# Side-chain changes in a minibinder for the molybdopterin synthase catalytic subunit

The target is the molybdopterin synthase catalytic subunit from Sordariales.

Target sequence: MATKQPTQNDECPQAPAQAEVQAQQQPQPQSSSSSSSSSSSSDPTEISEPNIYVALTHDHLNYQTTIDRVRSPEAGAIVVFAGTTRNNFNSLPVKHLSYTSYAPLALGTMLTICRSILVKHGLKGIAMVHRLGVVPIGEESILIAVSSPHRQAAWRAGEEALEECKAKVEVWKREEFAGEGGGVWRANRDGAVGVRVDEPKIGDGEGDKKEESNK

Starting binder sequence: QSLAEIIRLKMRNLLESFDKFLGNVDRHLLPTMNAKNRKEAKRLIREGLEMVAENRRRLRRGDEITMEDVDAVLDKRIEVVEFVEMVDREQQ

All structures and binding effects described here are computed, and none has been measured.

## 1. Leu3Tyr and Gln92His

The variant combining Leu3Tyr and Gln92His is predicted to bind worse than the starting design, which remains the incumbent. Binder Leu3, in helix 1, has no stable partner, and the terminal Gln92 only grazes target Ser42. The variant cannot be placed confidently on the target, a result these sparse contacts do not explain.

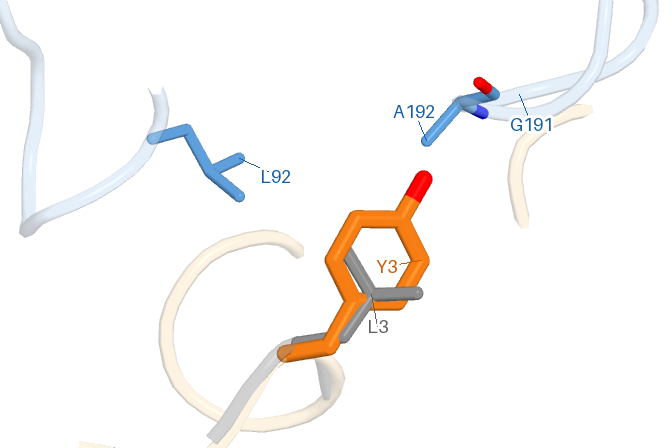
Leu3Tyr on the incumbent's pose, with the old side chain gray, the new one orange, and target Leu92, Gly191 and Ala192 blue. Dashes in these pictures mark polar contacts in a single prediction; only those that persist from model to model count as bonds in the text.

## 2. Ile6Ala

Ile6Ala, in helix 1, is computed to be unfavorable and is dropped. The isoleucine brushes target Leu92, whereas alanine leaves the binder without a reliable placement. Even light hydrophobic contact may matter here, although so marginal an interaction is weak evidence.

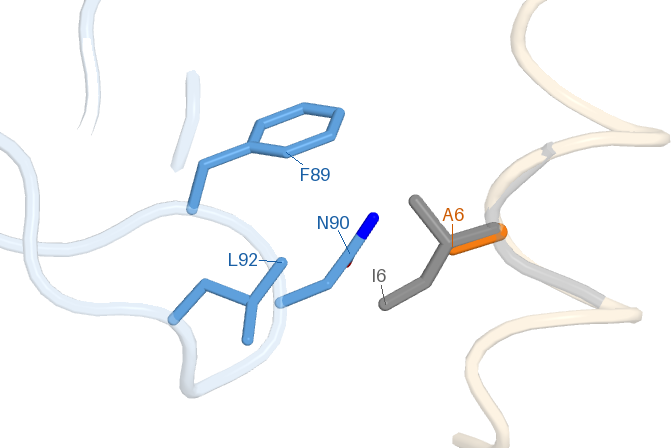
Ile6Ala on the incumbent's pose, with target Phe89, Asn90 and Leu92.

## 3. Val81Ile

With Val81Ile, in helix 3, the modelled interface deteriorates. Valine rests against target Trp172, while the isoleucine variant has no well-defined binding mode. Both residues are branched and hydrophobic, so the space beside the indole ring may be too tight for an extra carbon. Valine stays.

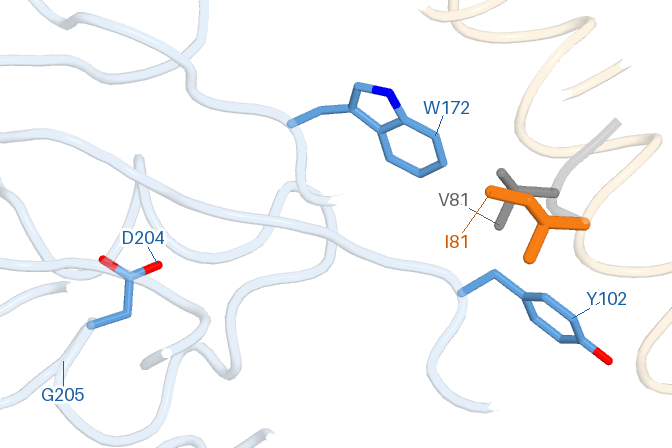
Val81Ile with target Tyr102, Trp172, Asp204 and Gly205.

## 4. Leu9Val and Glu82Ile

Leu9Val with Glu82Ile is inferior by the score, and neither is kept. Binder Leu9, in helix 1, just reaches target Asn90, and Glu82, in helix 3, has no lasting contact. The variant's placement is uncertain. Both new residues are β-branched and could destabilize their helices, but their effects cannot be separated.

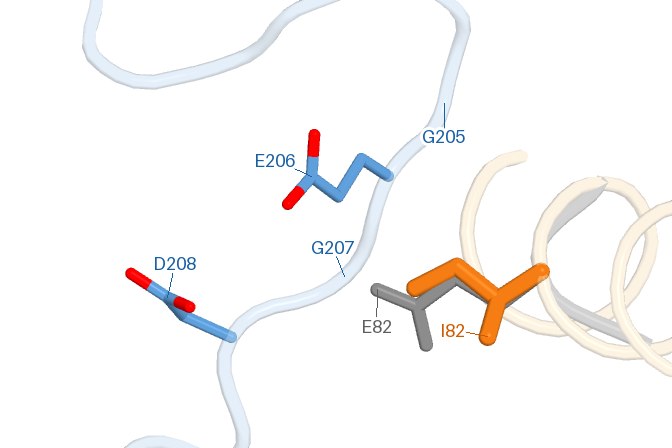
Glu82Ile on the incumbent's pose, with target Gly205, Glu206, Gly207 and Asp208.

## 5. Glu85Gln

Glu85Gln is predicted to impair binding, so the incumbent stands. This helix 3 glutamate lies against target Tyr102, and no dependable complex emerges with glutamine. Since the two side chains are similar in size, the carboxylate's charge or hydrogen-bonding pattern probably contributes.

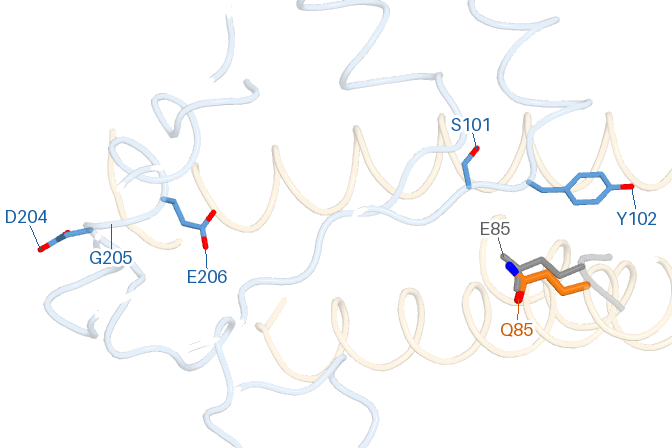
Glu85Gln with target Ser101, Tyr102, Asp204, Gly205 and Glu206.

## 6. Met67Gln and Asp71Ala

Met67Gln and Asp71Ala, both in helix 3, are together computed to be unfavorable and are discarded. Binder Met67 has no consistent partner, but Asp71 sits against target Arg189. The variant's position is unresolved. Removing an acid beside an arginine is a plausible cause, though this pairing does not isolate it.

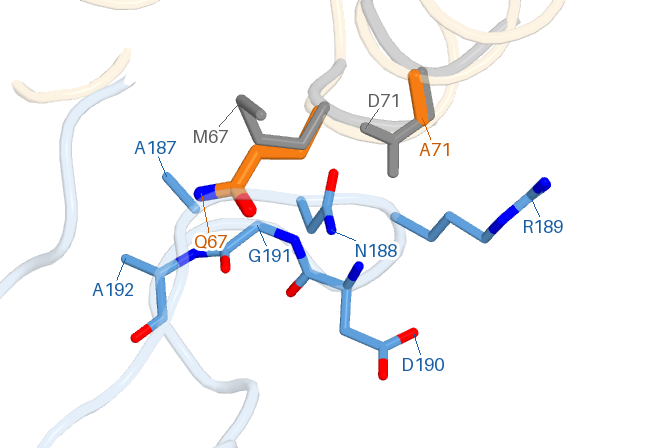
Met67Gln and Asp71Ala on the incumbent's pose, with target residues Ala187 through Ala192.

## 7. Met67Phe

Met67Phe is about level with the incumbent by the score and is not adopted. Neither side chain engages the target steadily. The binder takes a different pose, but the aromatic ring brings no evident advantage.

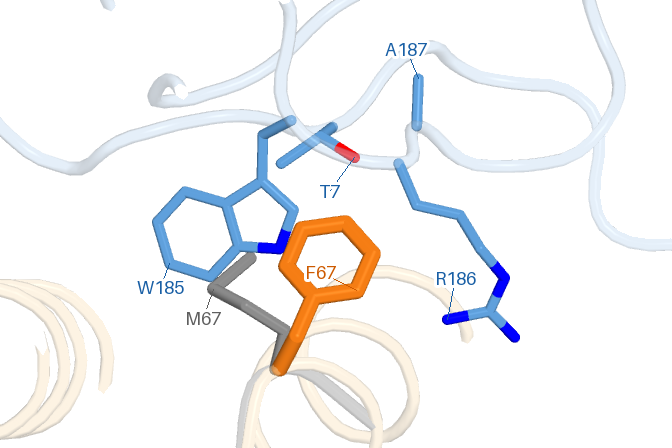
Met67Phe, with the old binder laid onto the new pose, and target Thr7, Trp185, Arg186 and Ala187.

## 8. Asn24Lys and Glu68Asp

The variant carrying Asn24Lys and Glu68Asp is predicted to bind better and becomes the incumbent. In helix 1, binder Asn24 contacts target Leu105 and hydrogen-bonds to Glu170. Lysine keeps the Leu105 contact, forms a salt bridge with Glu170 and adds a hydrogen bond to target Thr109. Its hydrocarbon stem and charged tip appear well suited to a leucine bordered by polar groups.

Position 68, in helix 3, has no stable contact before or after, so lysine is the likelier contributor, although it is not tested alone. As the pose shifts, binder Asp88 gains a hydrogen bond to target Tyr102, and binder His28 leaves target Leu105.

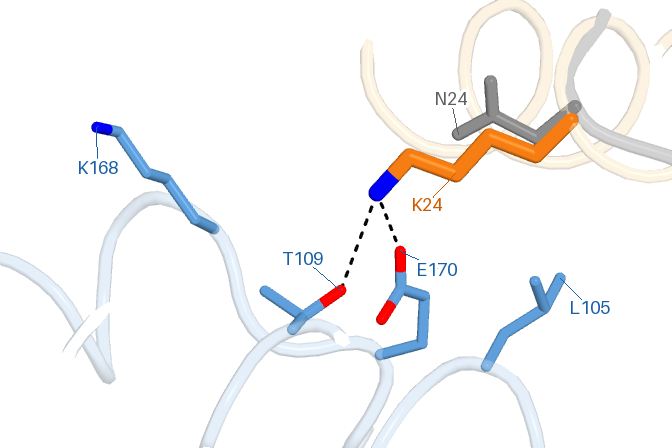
Asn24Lys, with the old binder laid onto the new pose, and target Leu105, Thr109, Lys168 and Glu170.

## 9. Asp71Ile and Glu85Trp

With Asp71Ile and Glu85Trp, the modelled interface deteriorates sharply, and both are rejected. Binder Asp71 has no persistent partner in this incumbent, while Glu85 still meets target Tyr102. The variant lacks a credible placement. Losing the carboxylate at 85 may again be costly, but tryptophan's bulk or the isoleucine could also contribute.

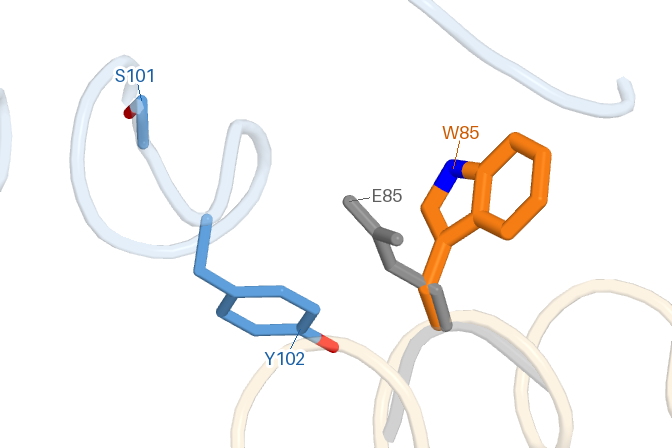
Glu85Trp on the incumbent's pose, with target Ser101 and Tyr102.

## 10. Lys20Arg

Lys20Arg, in helix 1, is predicted to improve binding and is carried forward. The lysine hydrogen-bonds to the backbone of target Ala167 in the starting design but has no stable contact in the incumbent. Arginine restores that bond as the pose adjusts, perhaps because its longer reach and multiple donors make a backbone carbonyl easier to engage.

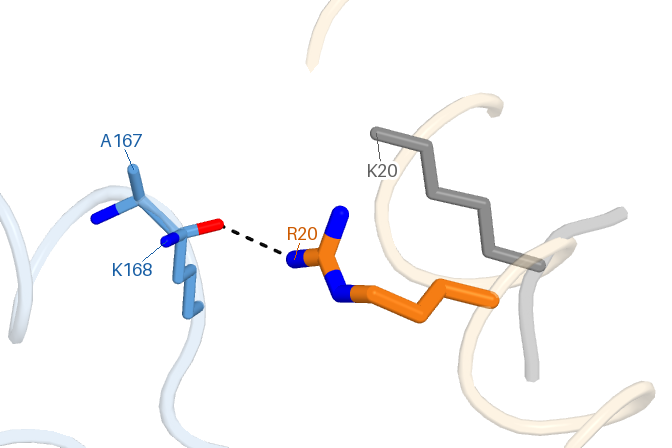
Lys20Arg with target Ala167 and Lys168.

## 11. Gln92Tyr

Gln92Tyr is far inferior by the score and is set aside. The binder's terminal glutamine now hydrogen-bonds to target Ser41 and Asp43, whereas tyrosine merely skims Ser41. The ring apparently cannot replace the amide's polar interactions. A new contact between binder Met67 and target Trp185 in the shifted pose does not compensate.

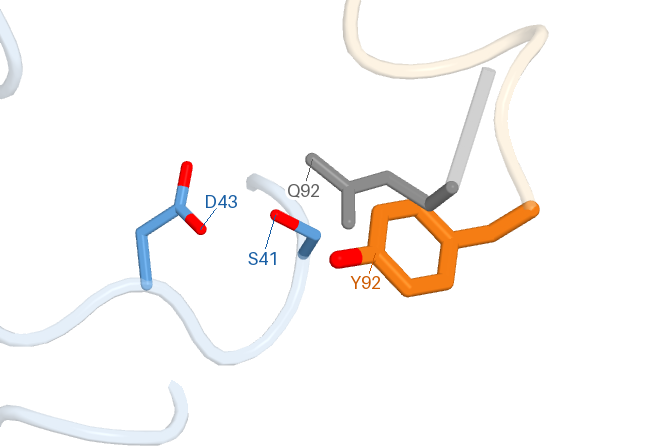
Gln92Tyr, with the old binder laid onto the new pose, and target Ser41 and Asp43.

## 12. Glu64Asp and Glu85Leu

Glu64Asp with Glu85Leu is computed to be strongly unfavorable, leaving the incumbent in place. Binder Glu64, in a loop, has no regular partner, while Glu85 adjoins target Tyr102. No trustworthy arrangement is found for the variant. The loop change cannot be excluded as a cause, but amide, aromatic and aliphatic replacements at 85 all accompany losses, suggesting a preference for glutamate.

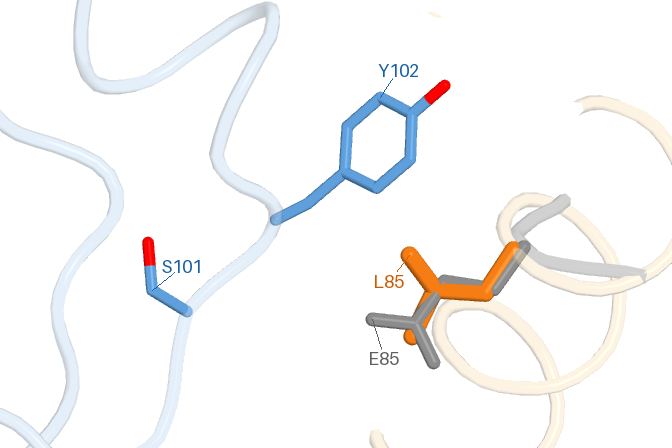
Glu85Leu on the incumbent's pose, with target Ser101 and Tyr102.

## 13. Asp71Pro

The Asp71Pro variant is predicted to bind worse and is not retained. In the present incumbent, the aspartate forms a salt bridge with target Arg174. Proline makes no lasting contact, and the binder sits differently. Besides removing the charge, proline lacks a backbone amide hydrogen and may distort helix 3.

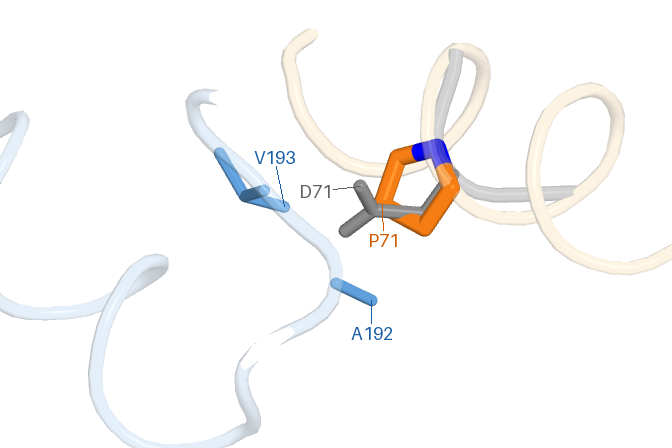
Asp71Pro, with the old binder laid onto the new pose, and target Ala192 and Val193.

## 14. Phe21Leu

Phe21Leu, in helix 1, is predicted to impair binding severely. Phenylalanine nestles among target Tyr102, Leu105 and Trp172, and with leucine the complex is no longer modelled with confidence. Hydrophobicity alone seems insufficient, as the smaller side chain probably cannot span these partners the way a flat ring does. Phenylalanine stays.

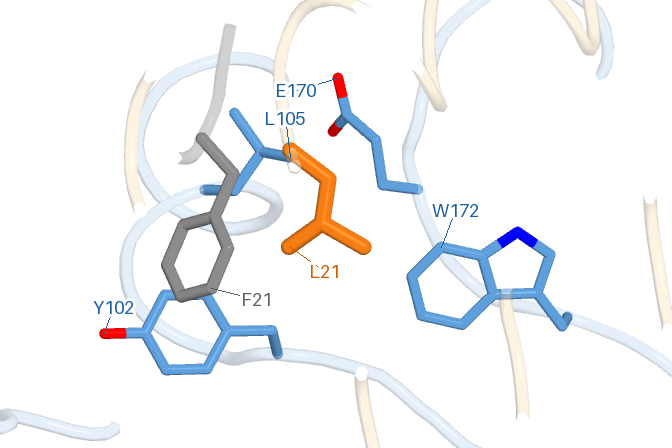
Phe21Leu with target Tyr102, Leu105, Glu170 and Trp172.

## 15. His28Arg and Arg77Ile

With His28Arg and Arg77Ile, the modelled interface improves greatly, and both are kept. In helix 1, binder His28 has no stable contact, and arginine only grazes target Leu105. In helix 3, both Arg77 and its replacement lie against target Trp172, but isoleucine may cover the ring without the cost of partly burying a charge.

The pose also shifts, bringing binder Leu3 and Lys10 against target Phe89, and binder Met67 against target Phe177. The gain may therefore be spread across the interface, and neither change can be credited alone.

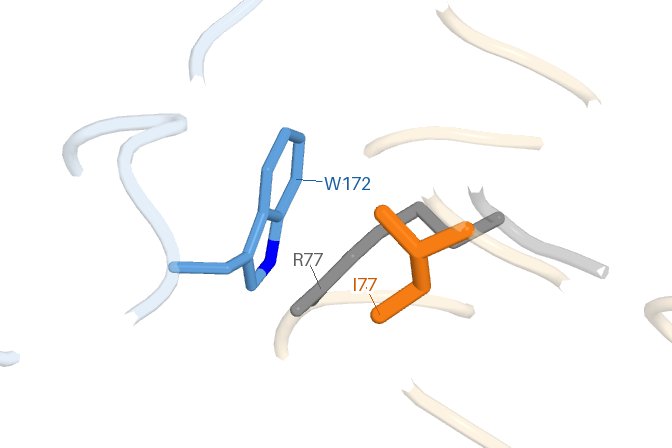
Arg77Ile with target Trp172.

## The resulting design and the target's preferences

The best design is variant 15, which carries Lys20Arg, Asn24Lys, His28Arg, Glu68Asp and Arg77Ile. It is far superior to the starting design by the score, and its interface is predicted with confidence.

Final binder sequence: QSLAEIIRLKMRNLLESFDRFLGKVDRRLLPTMNAKNRKEAKRLIREGLEMVAENRRRLRRGDEITMDDVDAVLDKIIEVVEFVEMVDREQQ

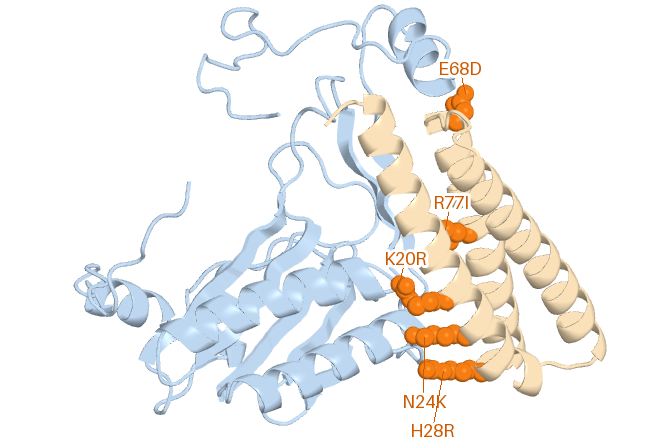
The whole final complex, with the target pale blue, the binder pale orange, and side chains that differ from the start as orange spheres.

The predictions favor a close nonpolar fit around target Tyr102, Leu105 and Trp172, with phenylalanine at binder position 21, valine at 81 and, on evidence from a paired change, isoleucine at 77. A second hydrophobic patch places binder Leu3, Ile6, Ile7 and Met67 against target Phe89.

Around these patches, the favored binder offers long basic side chains on helix 1, with Arg20 reaching the target's Ala167 backbone and Lys24 its Thr109 and Glu170. Helix 3 supplies acids, with Asp71 and Asp75 pairing with target Arg174, and Glu85 and Asp88 meeting target Tyr102.

The single changes argue against shrinking binder Phe21 or Ile6, enlarging Val81, neutralizing Glu85, or placing proline at 71 or tyrosine at 92. Around the target's Tyr102 and Trp172 in particular, even conservative replacements can be costly in the predictions.